# Designing a nanobody against a bacterial cupin

The target is a bacterial cupin type-2 domain-containing protein.

Target sequence: MDKYLITREEIDTLTGISKTHFLNDNAKRSNKSLGDLTGLTGFGFHIIEVEPGRESSEFHKHYHEDECVYVLEGEATAKIGAHSYSIKAGDFIGYRAGGQAHSIENTGDTTLKCIVVGQRLDHDVGDYPNLQKRIYRQQGLPWNLVDIAAISEPKAGKKV

Starting nanobody, both chains being numbered sequentially: QVQLQESGGGLVQPGGSLRLSCAASGSSFSDYIMGWYRQAPGKQREQVATIAPLGHTKYADSVKGRFTISRDNAKNTVYLQMNSLKPEDTAVYYCNAKLDTSFDWYEESWGQGTQVTVSS

Backbone model:
Amino acid sequence: MDKYLITREEIDTLTGISKTHFLNDNAKRSNKSLGDLTGLTGFGFHIIEVEPGRESSEFHKHYHEDECVYVLEGEATAKIGAHSYSIKAGDFIGYRAGGQAHSIENTGDTTLKCIVVGQRLDHDVGDYPNLQKRIYRQQGLPWNLVDIAAISEPKAGKKV
Amino acid sequence: QVQLQESGGGLVQPGGSLRLSCAASGSSFSDYIMGWYRQAPGKQREQVATIAPLGHTKYADSVKGRFTISRDNAKNTVYLQMNSLKPEDTAVYYCNAKLDTSFDWYEESWGQGTQVTVSS
């Protein structure tokens, strides 16, 4: 079977995948990865659910991949850089590549439900500023998570 | 987390056929993108075929028309039917399962591999 269409009723019957982020025990969510189900490869399209008190991810930024969020249900607090914003159903956040680090905490009383869309490039770099770690993602290689303090910046050759 | 076990490899003459199987254990098999990859000595591992949960398939150009990937979600199994085998198909074949939910939520599992040798 090669399906293009997933109806609302079919989506509602999906269990989704529940996971805890490897860097943040409070970052717990379930994902329905509709893009994967239908064979999209250029970007991810996910419906996520985040319970009250939980976070959507560890506070992070991308260097190369754009990401965005559209709130379907509920309300929450989005942290973007040094600022916090109340968000609710109907709101949109564009997390451009190279922009400020971000995360969402469900500070409401009900399940937060969002659409998350993100690019899937062959390469991306991300920072976790609160943990001072950097992640390198390259197609064909394992993920590399490095303490930023351990990174050196060599120069090619010596100048006279 | 899904665990994967390949079977069905072996020695076959050029022009022959083999069917590889990959049995998965663990939850949520029907949600994963399943695939077959291969690695010949001295070469990088390459994608051979993938199948999305709802049936979309992709093939490497070198195997189109000769190989067919399929899945049976009720049996938690993915297959690779390999026809018209050539010596250049000789490699270790790996089963792969992945779920790419977002930037740092990616999940991927590999089998241990099964050898396919195409030789006169």
């Amino acid at each position: 079977m090669d399906k293009y269409l997933i109806t609302r009723e079919e989506i509602d019957t999906l269990t989704g995948i529940s996971k805890t982020h490897f860097l943040n025990d409070n970052a717990k969510r379930s994902n329905k990865s509709l893009g994967d189900l239908t064979g999209l490869t250029g970007f991810g399209f996910h419906i996520i659910e985040v319970e009250p008190g939980r976070e959507s991810s560890e506070f992070h930024k991308h260097y190369h991949e754009d990401e965005c969020v559209y709130v379907l249900e509920g309300e929450a607090t989005a942290k973007i850089g040094a600022h916090s914003y109340s968000i609710k159903a109907g709101d949109f956040i564009g997390y451009r590549a190279g922009g400020q680090a971000h995360s969402i905490e469900n500070t409401g009383d009900t399940t937060l439900k969002c659409i998350v869309v993100g690019q899937r490039l062959d390469h991306d770099v991300g920072d976790y500023p609160n943990l001072q770690k950097r992640i390198y993602r390259q197609q064909g290689l394992p993920w590399n998570l490095v303490d930023i303090a351990a990174i050196s910046e060599p120069k090619a050759g010596k100048k006279v | 987390q899904v665990q994967l076990q390949e079977s069905g490899g072996g020695l076959v003459q050029p022009g022959g056929s083999l069917r590889l199987s990959c049995a998965a254990s663990g939850s949520s098999f029907s949600d994963y993108i399943m695939g077959w990859y291969r690695q010949a000595p001295g070469k990088q591992r390459e994608q051979v075929a993938t199948i999305a949960p709802l049936g979309h398939t992709k093939y490497a150009d070198s195997v189109k028309g000769r190989f067919t990937i399929s899945r049976d979600n009720a049996k938690n199994t993915v297959y690779l039917q390999m026809n018209s085998l050539k010596p250049e198909d000789t490699a270790v074949y790996y089963c792969n399962a992945k779920l790419d939910t977002s930037f740092d939520w990616y999940e991927e599992s590999w089998g241990q591999g099964t050898q396919v040798t195409v030789s006169s």

All structures and effects described here are computed, not measured, and real binding may differ.

1. What does mutating the binder's Ile33 to Val do to binding? It strengthens predicted binding, and the variant becomes the baseline, the best design so far. This CDR1 residue rests against the target's Asp36 before and after. Valine keeps the branched shape with one carbon fewer and may fit more comfortably, but the contacts alone do not explain the gain.

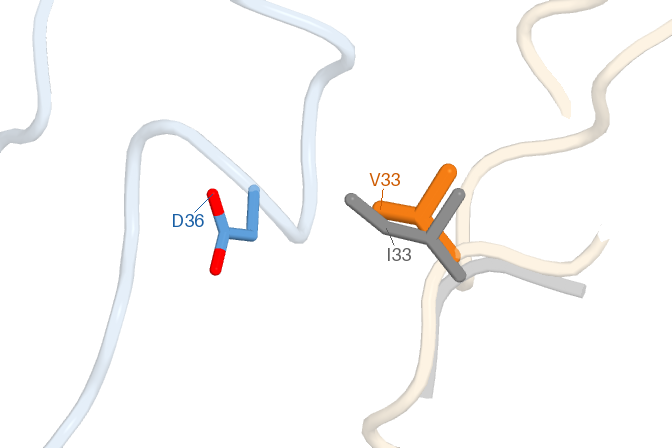
Ile33 to Val beside the target's Asp36, with the old side chain gray, the new one orange and the target blue. The close-ups each come from a single predicted structure, whose polar contacts are dashed; the description keeps to bonds found in a majority of the models.

2. With Tyr106 changed to Pro, would the binder hold on more firmly? No, far less firmly in the model, so the baseline stays. Either CDR3 residue lies against the target's Trp143, but nearby hydrogen bonds vanish: binder Ser102 to target Arg29, and the binder's Trp105 backbone to target Lys19. Proline restricts the backbone and may distort this version of the loop.

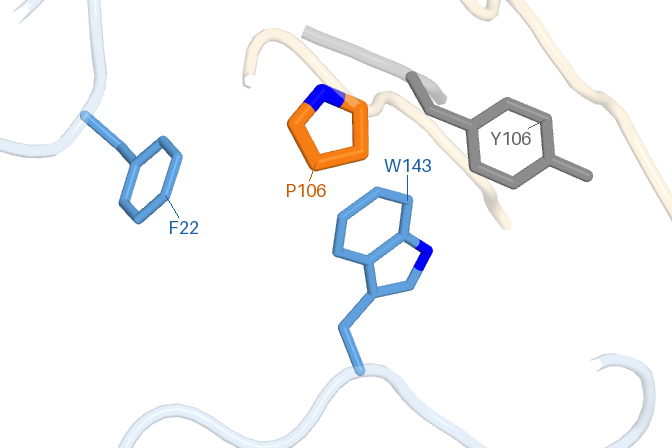
Tyr106 to Pro, with the target's Phe22 and Trp143.

3. What is the net effect of combining Lys58 to Arg with Tyr106 to Pro? A large predicted loss, and neither is kept. In CDR2, arginine trades lysine's hydrogen bond to target Thr41 for one to the Gly39 backbone, while still leaning on Thr41. Pro106 only grazes the target's Trp143, and binder Trp105 again loses its bond to Lys19. Round 2 suggests that the proline is enough to account for the loss.

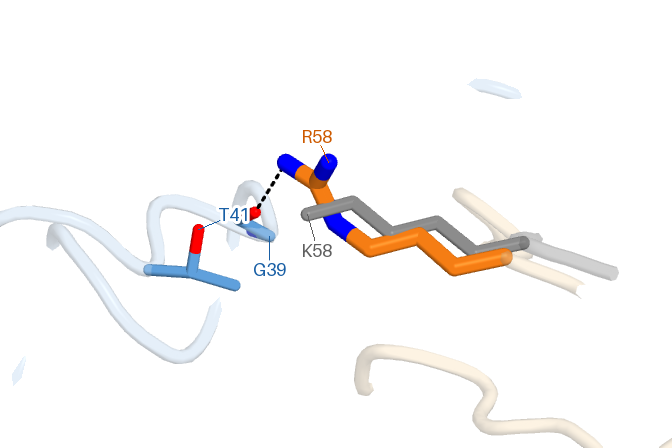
Lys58 to Arg, with the target's Gly39 and Thr41.

4. What do Asp100 to Ser and Phe103 to Tyr, both in CDR3, do to binding? They greatly weaken predicted binding and are dropped. Serine removes a like charge near the target's Asp36, but reduces the salt bridge with Arg120 to a hydrogen bond. The ring at binder position 103 leaves the target's His62, Asp124, Gly126, Ile135 and Arg137 for His60, Glu67 and Val116. Either the lost charge pairing or the displaced ring could be responsible.

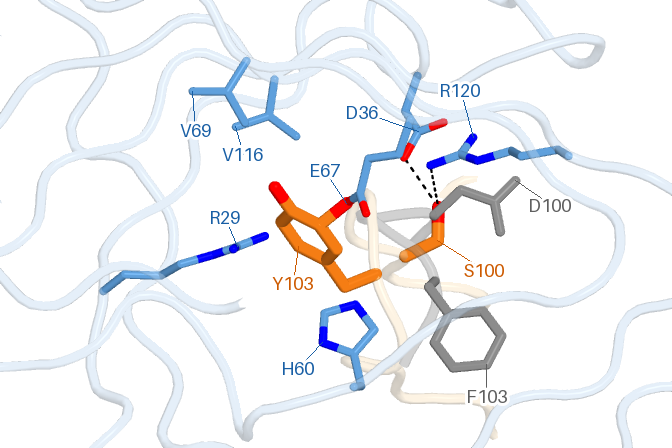
Phe103 to Tyr and Asp100 to Ser, with target residues including Asp36, His60, Glu67, Val116 and Arg120.

5. Would the binder grip more tightly with Lys58 to Arg and Phe103 to Pro? No, its predicted grip is much weaker, and the baseline stands. Arg58 reaches the target's Gly39 backbone as before. Pro103 retains only His62 from the broad target patch that phenylalanine covers. Losing that ring is the likelier cause, although the mutations are not separated here.

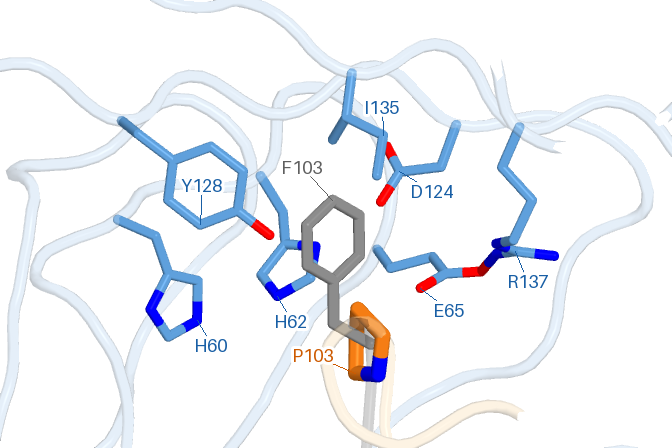
Phe103 to Pro, with target residues including His60, His62, Asp124, Ile135 and Arg137.

6. What is the net effect of Phe103 to Ile alone? A large loss in computed binding, so phenylalanine stays. Isoleucine still meets the target's His62, Asp124 and Ile135 and adds Val125, but gives up Gly126 and Arg137. Binder Ser102 and Trp105 also lose their hydrogen bonds to target Arg29 and Lys19. Hydrophobicity is apparently not enough: a flat ring may both fill the site and position the loop.

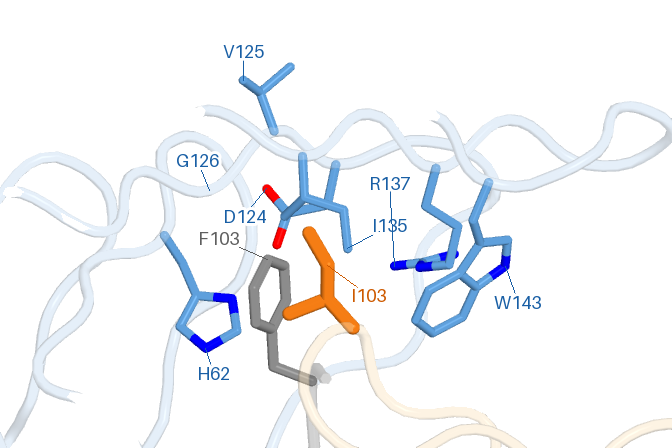
Phe103 to Ile, with target residues including His62, Asp124, Val125, Gly126 and Ile135.

7. What does Leu54 to Phe do to binding? It weakens predicted binding and is set aside. Both CDR2 residues nestle against the target's Lys3, Ile6 and Leu37, making backbone hydrogen bonds with Lys3 and Leu37. The unchanged contacts offer no explanation, though a larger, stiffer side chain may fit this spot less well.

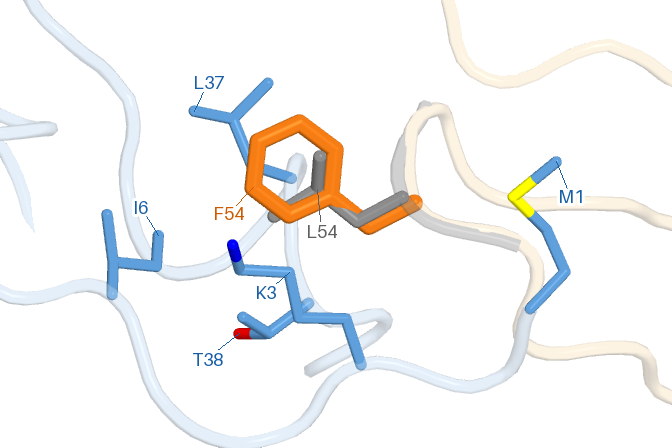
Leu54 to Phe, with target residues including Lys3, Ile6 and Leu37.

8. Had the binder carried Asp31 to Trp, Lys58 to Arg, Trp105 to Gly and Tyr106 to Pro, would it hold more firmly? Yes, it is predicted to, and all four enter the baseline. In CDR1, Asp31 meets only the target's Ile17, whereas tryptophan also covers Leu14, Lys32, Ser33 and Leu37 and hydrogen-bonds to the Thr15 backbone. Arg58 bonds to the target's Gly39 backbone, and Pro106 sits on Trp143. Gly105 surrenders tryptophan's contacts with target Lys19, Thr20, His21, Arg29 and Ser57. The new packing at 31 may outweigh this, and flexible glycine may accommodate the proline that fares poorly in rounds 2 and 3, but no mutation can be credited individually.

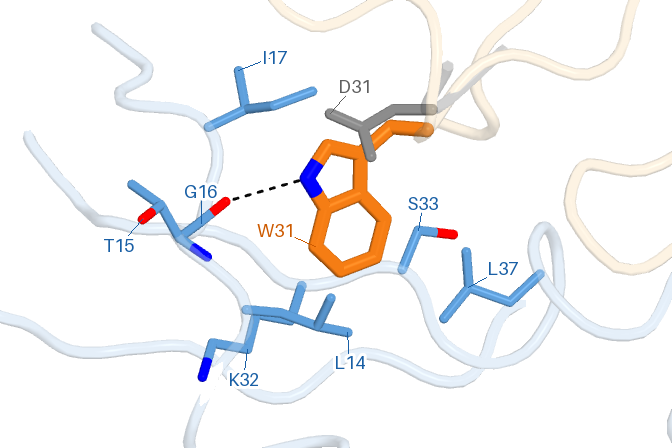
Asp31 to Trp, with the target's Leu14, Thr15, Gly16, Ile17, Lys32, Ser33 and Leu37.

9. What is the net effect of Asp100 to Pro? A large predicted loss, leaving the baseline as it is. Aspartate forms a salt bridge with the target's Arg120, a hydrogen bond to His46 and a backbone bond to Asp36. Proline, lacking both charge and a backbone NH, manages only packing on Asp36 and a backbone bond to Arg120. Binder Val33 and Pro53 also come away from Asp36. Together with round 4, this suggests that an acid opposite Arg120 matters.

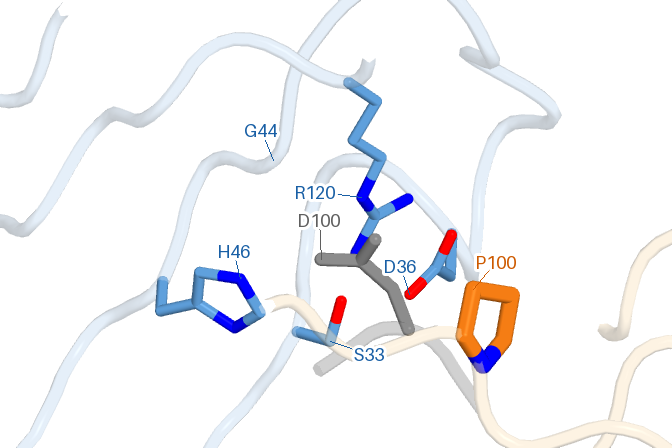
Asp100 to Pro, with target residues including Asp36, His46 and Arg120.

10. What do Leu99 to Tyr and Asp104 to Tyr do to binding? They strengthen it in the model, and both are carried forward. Leu99 hardly reaches the target, while tyrosine packs against Ile17, Asn31 and Ser33 and hydrogen-bonds to the latter two. Tyr104 gives up aspartate's salt bridge with target Arg29 but spreads over Lys19, Thr20, His21, Arg29, Ser56 and Ser57, bonding to the Ser56 backbone. This is much the surface that binder Trp105 vacates in round 8. A ring with a polar tip seems suited to both CDR3 sites, though their separate shares are unknown.

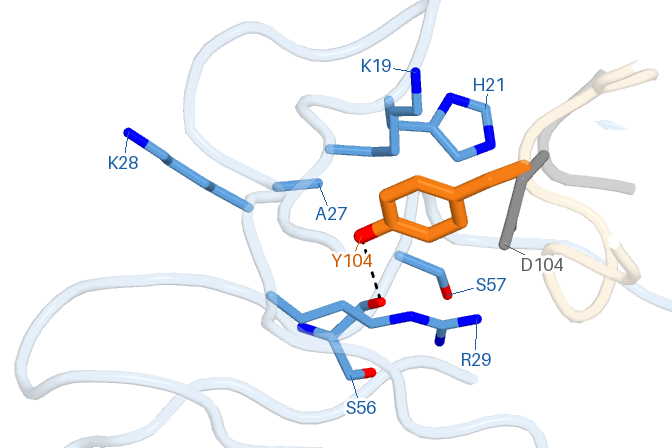
Asp104 to Tyr, with target residues including Lys19, His21, Arg29, Ser56 and Ser57.

11. Would Ser102 to Asn give the binder a firmer hold? No, the predicted hold is about the same, and serine remains. Both residues hydrogen-bond to the target's Arg29 through backbone and side chain, and both touch His46. Asparagine adds packing on Arg29 and a bond to Glu67. An extra polar contact need not pay, perhaps because it replaces a bond to water.

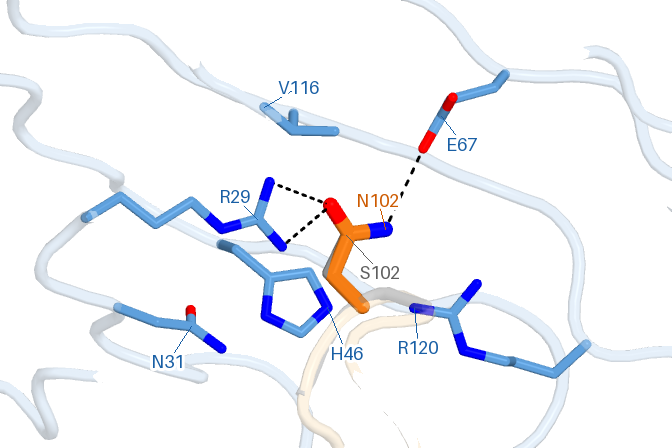
Ser102 to Asn, with target residues including Arg29, His46 and Glu67.

12. What is the net effect of Ser30 to Ala, Tyr32 to Phe, Leu54 to Phe and Ser102 to Asp? A loss in predicted binding, and none is retained. Binder positions 30 and 32 still only brush the target's Leu37 and Ile17, respectively, and Phe54 keeps leucine's contacts. Asp102 gains salt bridges with target Arg29 and Arg120 but sits near the like-charged Glu67, while binder Asp100 and Thr101 lose backbone bonds to Asn31 and Arg29. Since Phe54 is unfavorable alone, the aspartate cannot be singled out.

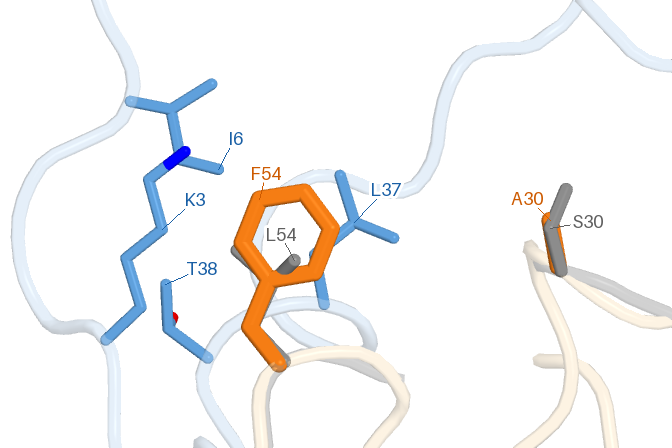
Leu54 to Phe and Ser30 to Ala, with the target's Lys3, Ile6, Leu37 and Thr38.

13. What do Ser30 to Asn, Gly55 to Pro, Tyr104 to Lys and Glu107 to Pro do to binding? They sharply weaken modelled binding, so the baseline holds. Asn30 and Pro55 stay at the fringe of the interface, though binder Leu54 loses its backbone bond to target Lys3. Lys104 pairs with the target's Glu67, but abandons much of tyrosine's footprint and brings positive charge near Arg29. Pro107 swaps a salt bridge with target Lys19 for contact with Trp143. Any of these changes could contribute.

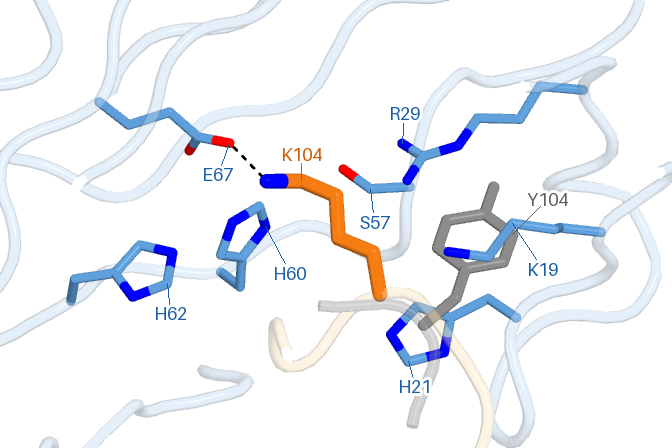
Tyr104 to Lys, with target residues including Arg29, Ser57, His60 and Glu67.

14. Would the binder attach more firmly with Ser28 to Asp and Gly105 to Arg? No, far less firmly by prediction, and both are discarded. Position 28 in CDR1 keeps its contact with the target's Ile17. Arg105 presses on target Trp143, which glycine only skims, and binder Phe103 shifts from His60 and His62 toward Lys19 and Thr20. Replacing the glycine may reshape the loop and unseat that ring, although Asp28 could share the blame.

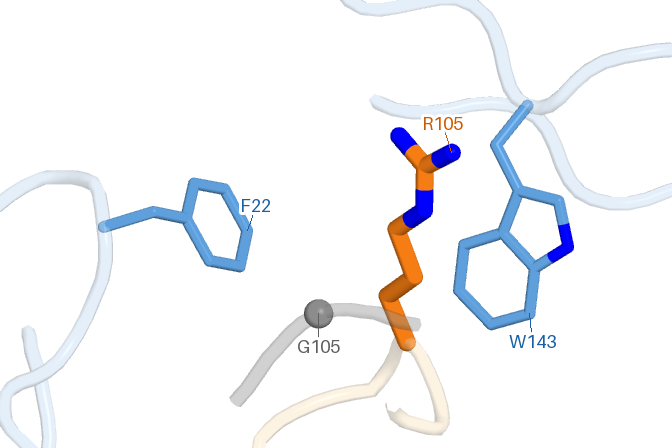
Gly105 to Arg, with the target's Phe22 and Trp143.

15. What is the net effect of Pro53 to Ile with Ser102 to Ala? A predicted loss, so the baseline is unchanged. In CDR2, Ile53 keeps proline's contact with the target's Leu37 but not with Asp36. Ala102 retains the backbone bond to target Arg29 but has no hydroxyl for the side-chain bond. Binder Tyr99 and Thr101 also lose bonds to target Ser33 and Asn31. Either mutation may loosen this network.

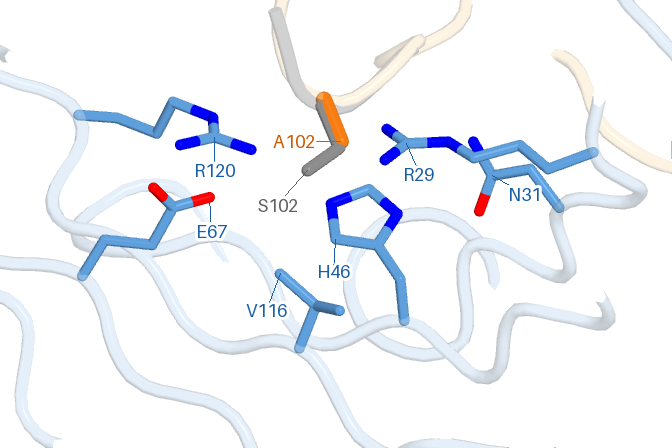
Ser102 to Ala, with target residues including Arg29, Asn31 and His46.

16. What do Val33 to Ile and Phe103 to Pro do to binding? They weaken predicted binding greatly, and neither is adopted. Ile33 still touches the target's Asp36, but reverses the favorable mutation of round 1. Pro103 leaves the target's His60, His62, Ile135 and Trp143 for His21, and binder Asp100 and Thr101 lose backbone bonds to Asn31 and Arg29. As in round 5, the missing ring is probably the larger problem.

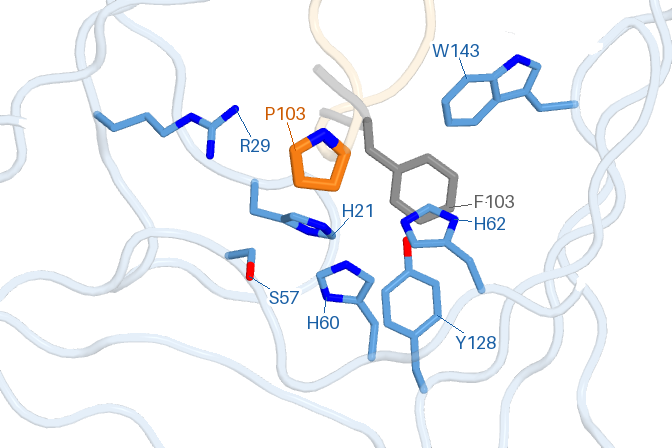
Phe103 to Pro, with target residues including His21, His60, His62 and Trp143.

The best design overall comes from round 10. It carries Trp31, Val33, Arg58, Tyr99, Tyr104, Gly105 and Pro106, and is predicted to bind far better than the starting nanobody, with a confidently modelled interface.

Final sequence: QVQLQESGGGLVQPGGSLRLSCAASGSSFSWYVMGWYRQAPGKQREQVATIAPLGHTRYADSVKGRFTISRDNAKNTVYLQMNSLKPEDTAVYYCNAKYDTSFYGPEESWGQGTQVTVSS

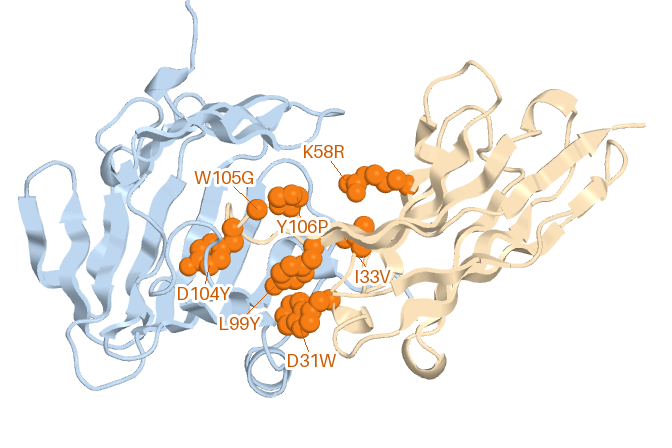
The final complex, with the target pale blue, the binder pale orange and side chains that differ from the start as orange spheres.

For this target, the predictions favor aromatic side chains spread over several patches. Binder Phe103 covers the target's His60, His62, Ile135 and Trp143, and every variant replacing it fares much worse. Trp31 lies across target Leu14 to Ile17, Lys32, Ser33 and Leu37. Tyr99 meets target Asn31 and Ser33, and Tyr104 the surface around His21, Arg29 and Ser56. These three rings also make hydrogen bonds, though each arrives alongside other mutations.

Around them, the favored binder has Asp100 opposite target Arg120, Glu107 opposite Lys19, and a small, neutral hydrogen-bonding residue, serine or asparagine, at 102 beside Arg29. Compact Val33, Pro53 and Leu54 suit the area around the target's Asp36 and Leu37. The predictions argue against extra bulk at binder positions 33 and 54, against proline at 100 or 103, and against proline at 106 in the loop that still has Trp105.